# Tuning an antibody against an ArsR family regulator

The starting design is an antibody Fv that sits across helices and loops of a bacterial ArsR family transcriptional regulator. Every structure and binding effect described here is computed rather than measured.

Target sequence: MAKALDPHCRAFQSAIDLLARPWTGLILGLLQGGPLRFSELEERAQGVGAKTLSARLKELEARDVVARHVEAGPPVRVRYALTPRGQAFEGVAAAIERWGRVLVAEEAGPRAKTR

Starting design: VH: QVQLVQSGAEVKKPGSSVKVSCKASGYFFLLNDIHWVRQAPGQGLEWIGYIFPLNGKTEYNQKFKDKATITADESTNTAYMELSSLRSEDTAVYYCARGHKPAGYWGQGTLVTVSS VL: DIQMTQSPSTLSASVGDRVTITCSASSSLDDVHWYQQKPGKAPKLLIYTTSTLHSGVPARFSGSGSGTEFTLTISSLQPDDFATYYCHQSDSTPETFGQGTKVEVK

Numbering runs sequentially along each chain, without an antibody numbering scheme. Heavy-chain F28 and L31 rest on target helices, while heavy-chain H100 hydrogen-bonds to target L30, G33 and R44. Light-chain D30 and D31 pair with target arginines.

Each variant is compared with the parent sequence, the best design so far, and replaces it only by ranking higher.

## Heavy-chain F28Y + L31I

F28 lies against target G29, F89, A93 and I96, and L31 against target L26, G29 and L30. How do close chemical relatives fare?

The variant ranks worse. I31 keeps the same partners, but Y28 trades its hydrophobic contacts for target E97. The added hydroxyl may suit that nonpolar patch poorly, though neither substitution is isolated.

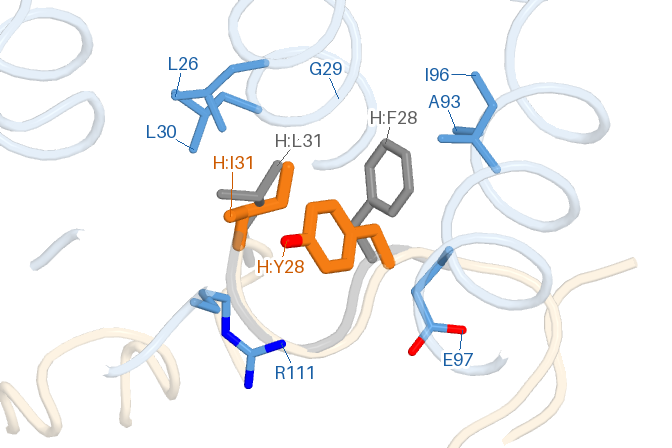
Heavy-chain F28Y + L31I near target L26, A93 and E97, with old side chains gray, new ones orange and target residues blue. Throughout, dashed lines are the polar contacts of just the one model drawn; a bond that most other predictions lack is treated as absent in the text.

## Heavy-chain L54R + light-chain D30E

L54 only grazes target R44, while D30 forms salt bridges with target R37 and R77. What do longer, charged side chains do?

Computed binding goes up, and both substitutions join the parent sequence. R54 hydrogen-bonds to the target A45 backbone, and E30 adds a salt bridge to target R79. Extra reach could help at either site.

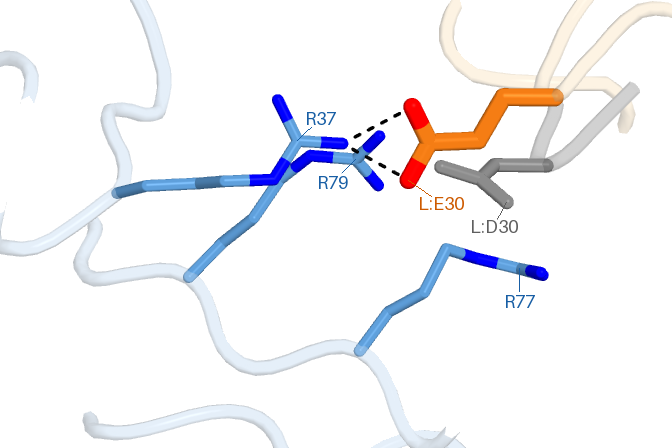
Light-chain D30E with target R37, R77 and R79.

## Heavy-chain F28L + G99L

F28 covers the target patch around F89, and G99 skims target G33. What happens with leucine at both?

The pair is predicted to destabilize the complex. The antibody shifts, L28 keeps only target A93, and L99 finds no lasting partner. Heavy-chain H100 loses its backbone partners, target L30 and G33, possibly through crowding in its loop.

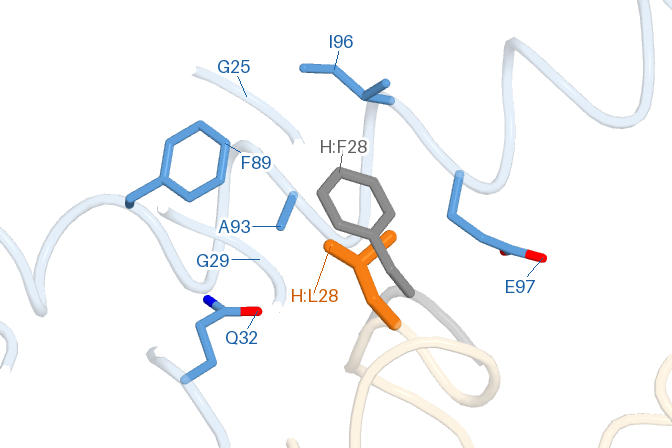
Heavy-chain F28L with target G29, F89, A93 and I96.

## Heavy-chain N55L + G99S

N55 leans on target Q46, and G99 hardly meets target G33. Do leucine and serine change the ranking?

It stays about level. L55 still meets Q46, and S99 hydrogen-bonds to the G33 backbone. Losses may offset that gain: heavy-chain H100 gives up its bond to target L30, and light-chain Y48 leaves target P35.

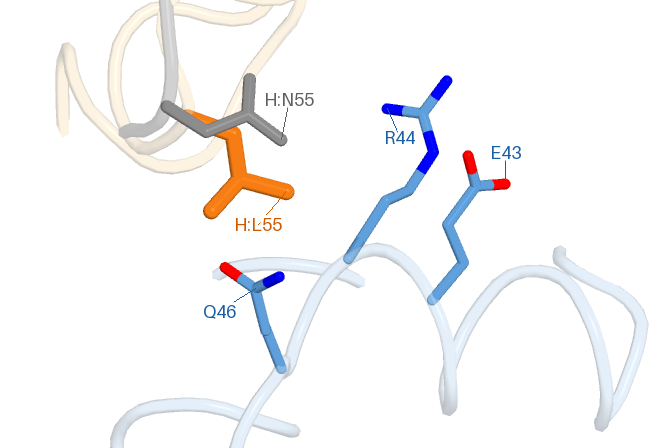
Heavy-chain N55L with target E43, R44 and Q46.

## Heavy-chain F52Y + N55Q

F52 sits against target L30 and R44, and N55 against target Q46. What follows from adding a hydroxyl and lengthening the amide?

This variant ranks higher and becomes the parent sequence. Y52 keeps the ring's contacts and bonds to the R44 backbone, while Q55 bonds to target Q46 and the E43 backbone. The likely benefit is new hydrogen bonding without lost packing.

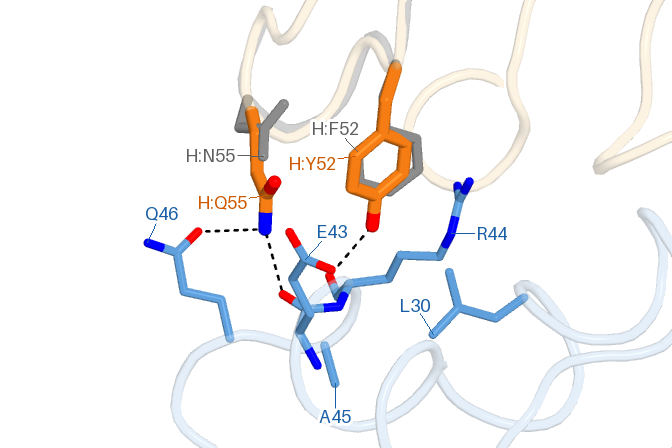
Heavy-chain F52Y + N55Q with target L30, E43, R44 and Q46.

## Heavy-chain G26L + N32Q

G26 brushes target E90, A94 and E97, and N32 hydrogen-bonds to the backbone of target G29 and G33. Does more bulk matter?

Computed binding hardly moves. L26 reaches target E90, and the new glutamine lies against target Q32 and G33 without the old hydrogen bonds. Heavy-chain F28 also loses target I96, so gains and losses may cancel.

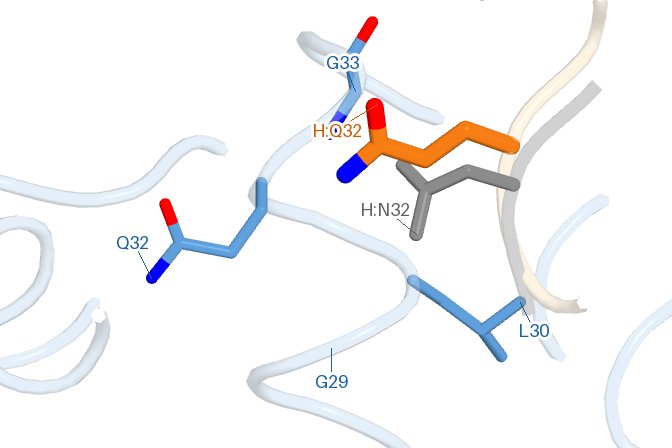
Heavy-chain N32Q with target G29, Q32 and G33.

## Heavy-chain G99N

G99 makes only glancing contact with target G33. How does asparagine compare?

It ranks lower. N99 bonds to the G33 backbone, but heavy-chain H100 loses its bonds to target L30 and G33. The new contact seems a poor exchange for those.

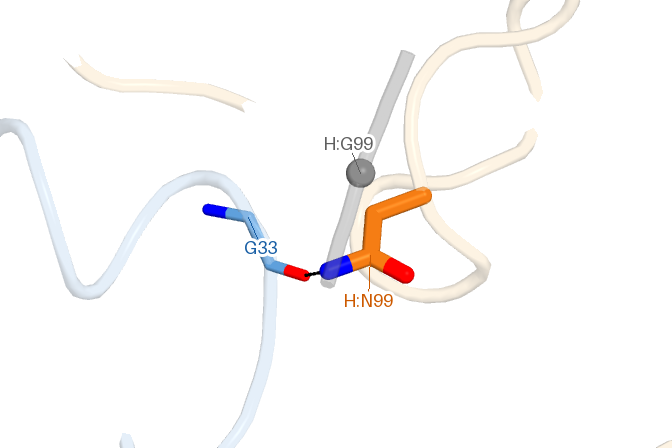
Heavy-chain G99N with target G33.

## Heavy-chain R54L + light-chain E30A

R54 bonds to the backbone of target R44 and A45, and E30 pairs with target R37, R77 and R79. What if both become nonpolar?

Computed binding goes down. The backbone bonds and salt bridges vanish, and heavy-chain Q55 loses its bond to target Q46. Either substitution could be responsible.

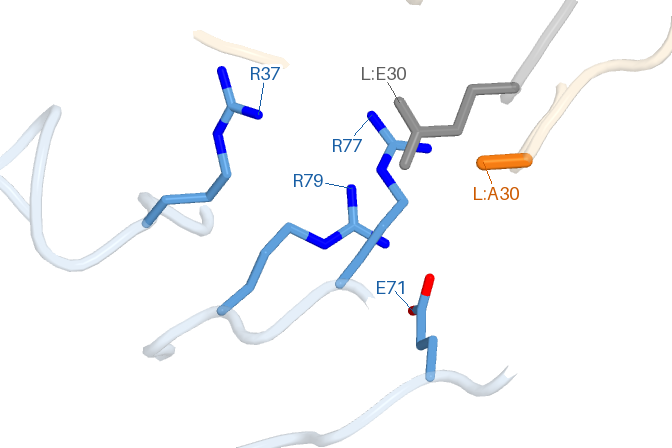
Light-chain E30A with target R37, R77 and R79.

## Heavy-chain R54V

What if only R54, with its bonds to target R44 and A45, is replaced, this time by valine?

The substitution is predicted to be damaging. V54 makes no stable contact, and heavy-chain Q55 swaps its bonds to target E43 and Q46 for the R44 backbone. This site appears to need arginine's length and hydrogen-bond donors, which leucine also lacks.

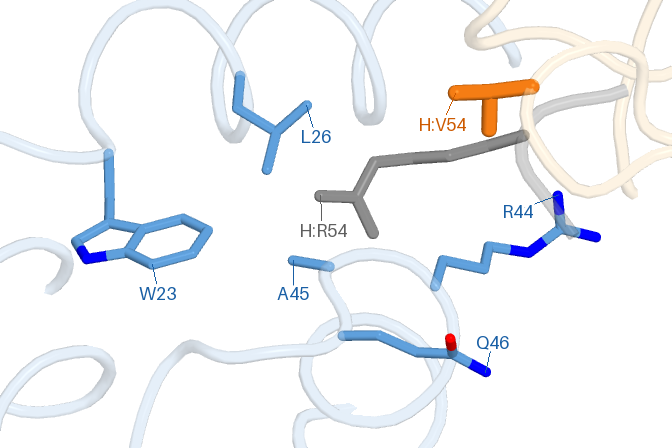
Heavy-chain R54V with target R44, A45 and Q46.

## Heavy-chain F28Y + N32R

F28 occupies its hydrophobic patch, and N32 holds the backbone of target G29 and G33. Where do tyrosine and arginine leave the design?

It ranks far worse. Y28 again touches only target E97. R32 meets target Q32 and G33, while heavy-chain R98 and H100 lose their backbone bonds to those residues. Disturbing neighboring anchors together may explain the size of the drop.

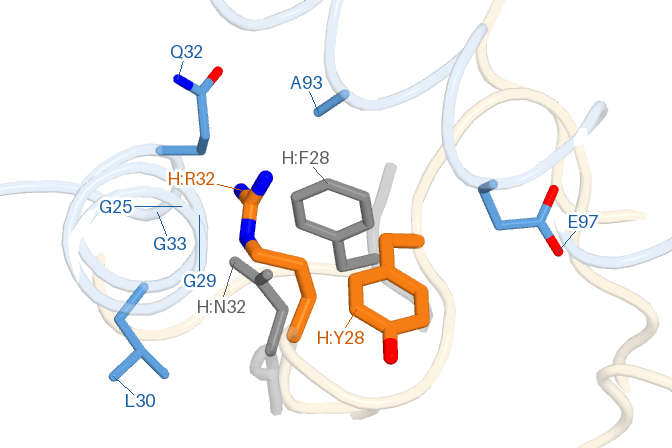
Heavy-chain F28Y + N32R with target G29, Q32, G33 and E97.

## Heavy-chain N32I

Isoleucine's side chain cannot make N32's hydrogen bonds to target G29 and G33. How does it fare?

It is predicted to stabilize the complex and is carried forward. I32 rests on target Q32 and G33, and heavy-chain R54 gains contact with target L26. A compact, branched group may fit here while costing less to remove from water than an amide.

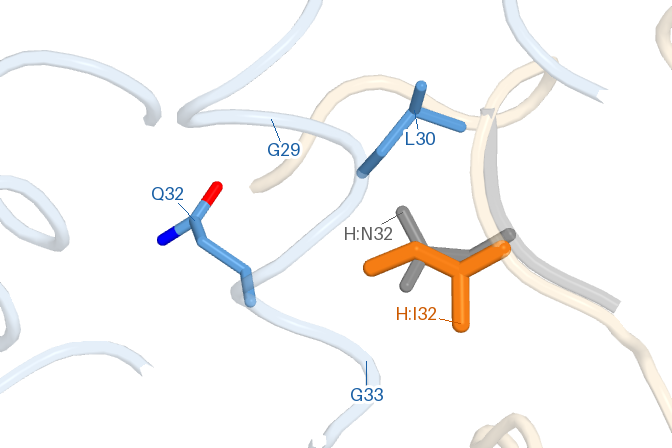
Heavy-chain N32I with target G29, Q32 and G33.

## Heavy-chain Y52L

Y52 contacts target L30 and R44 and bonds to the R44 backbone. Can leucine stand in?

The variant ranks lower. L52 scarcely reaches R44, and heavy-chain R54 and Q55 lose bonds to target A45 and E43, respectively. The ring probably supports its neighbors as well as making its own contacts.

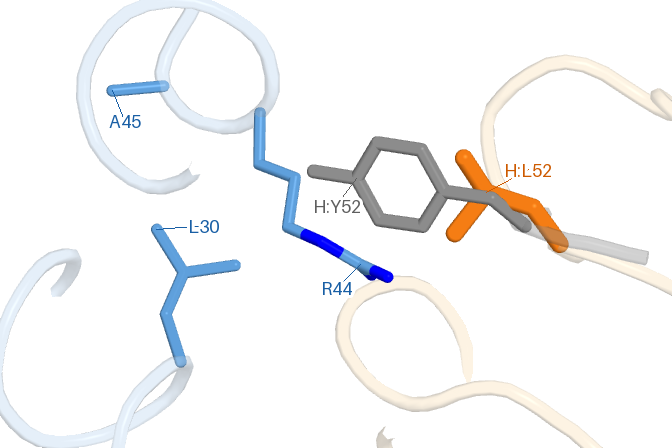
Heavy-chain Y52L with target L30, R44 and A45.

## Heavy-chain G99Y

G99 sits at the edge of contact with target G33. What does an aromatic ring do there?

Computed binding falls. Y99 still only skims G33, while heavy-chain Y52 loses target L30 and heavy-chain R54 loses target L26. The bulk may unsettle packing elsewhere.

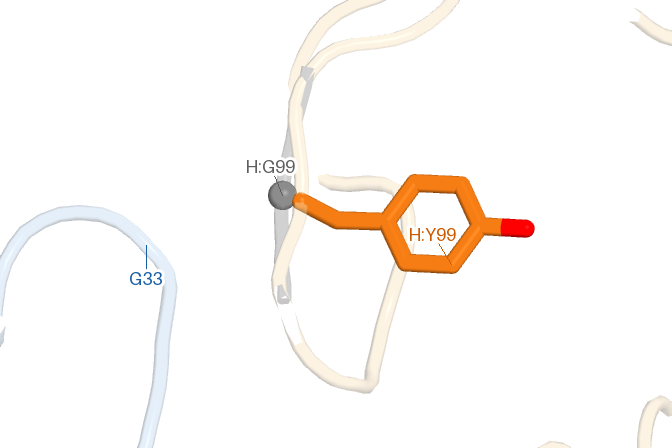
Heavy-chain G99Y with target G33.

## Heavy-chain Y52W + G99A

Y52 engages target L30 and R44, and G99 grazes target G33. What comes of enlarging both?

The pair ranks worse. W52 meets target R44 and Q46 but loses L30 and the backbone bond, while A99 adds no contact. Tryptophan may fit less well, although alanine could share the cost.

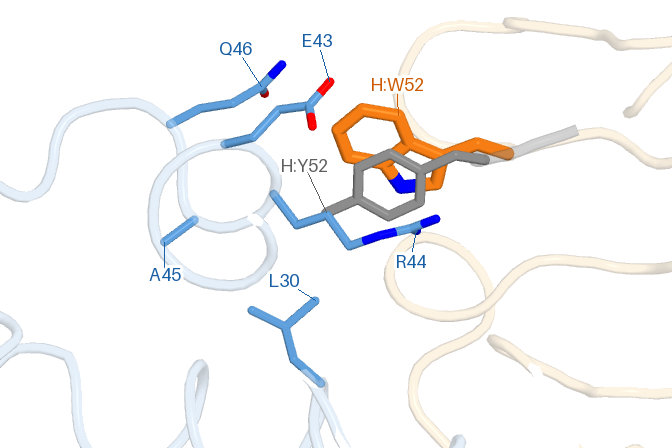
Heavy-chain Y52W with target L30, R44 and Q46.

## Heavy-chain F28Y + I32M

F28 spans target G29, F89, A93, I96 and E97, and I32 covers target Q32 and G33. How do tyrosine and methionine perform?

Together they are predicted to be damaging. M32 keeps the same partners, but Y28 has no persistent contact. Every variant containing F28Y loses the hydrophobic patch, which casts suspicion on the hydroxyl without isolating it.

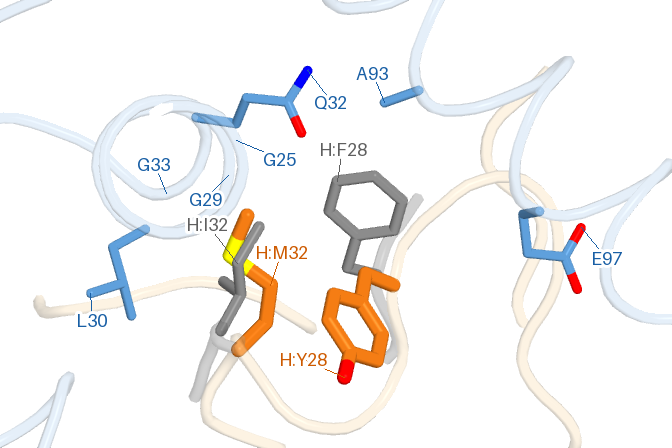
Heavy-chain F28Y + I32M with target G29, Q32, G33 and A93.

## Heavy-chain F28L

What happens when leucine alone replaces F28 on the target patch around F89 and I96?

It is predicted to be tolerated, with little change in rank. L28 touches only target A93 and E97, so the contacts do not explain this. The result points toward G99L as the liability in F28L + G99L, though the parent sequence differs.

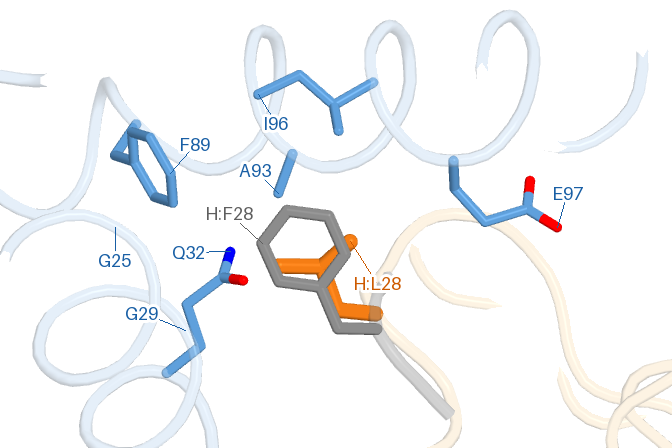
Heavy-chain F28L with target F89, A93, I96 and E97.

## Heavy-chain P102L

P102 lightly brushes target G33. Does a more flexible leucine make a difference?

Computed binding is essentially unchanged, and the parent sequence stays. L102 only skirts target G33 and P35, suggesting a peripheral position.

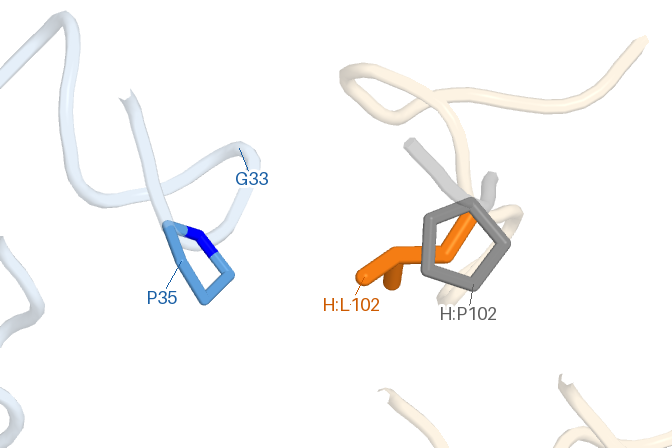
Heavy-chain P102L with target G33 and P35.

## The final design

The best design carries heavy-chain N32I + F52Y + L54R + N55Q and light-chain D30E. It ranks far better than the start, and its interface is predicted with confidence.

Final sequence: VH: QVQLVQSGAEVKKPGSSVKVSCKASGYFFLLIDIHWVRQAPGQGLEWIGYIYPRQGKTEYNQKFKDKATITADESTNTAYMELSSLRSEDTAVYYCARGHKPAGYWGQGTLVTVSS VL: DIQMTQSPSTLSASVGDRVTITCSASSSLEDVHWYQQKPGKAPKLLIYTTSTLHSGVPARFSGSGSGTEFTLTISSLQPDDFATYYCHQSDSTPETFGQGTKVEVK

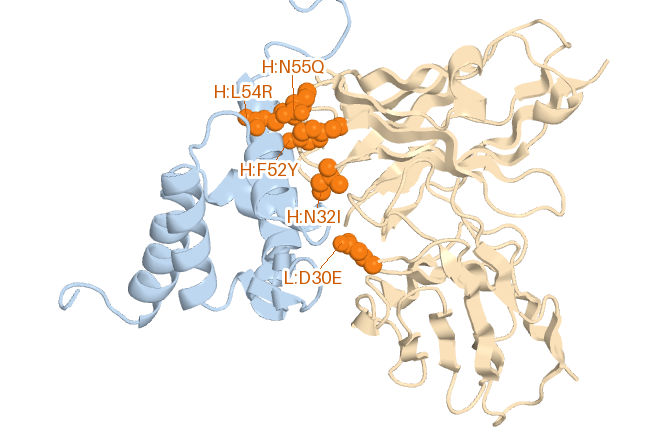
The final complex, with the target pale blue, the antibody pale orange and substituted side chains as orange spheres.

## What this target wants

On the heavy chain, the predictions favor nonpolar side chains facing the target helices: phenylalanine or leucine at 28, and isoleucine at 32. Along target E43 to Q46, they favor side chains that reach the backbone and donate hydrogen bonds, namely heavy-chain Y52, R54 and Q55. Light-chain E30 complements the target's arginine cluster, although neither it nor Q55 is tested alone.

The predictions also favor keeping heavy-chain G99 beside the H100 anchor. Serine is tolerated there in one pairing, but every other variant at 99 ranks lower. They likewise argue against tyrosine at heavy-chain 28, losing the ring at 52, and shorter nonpolar side chains at 54.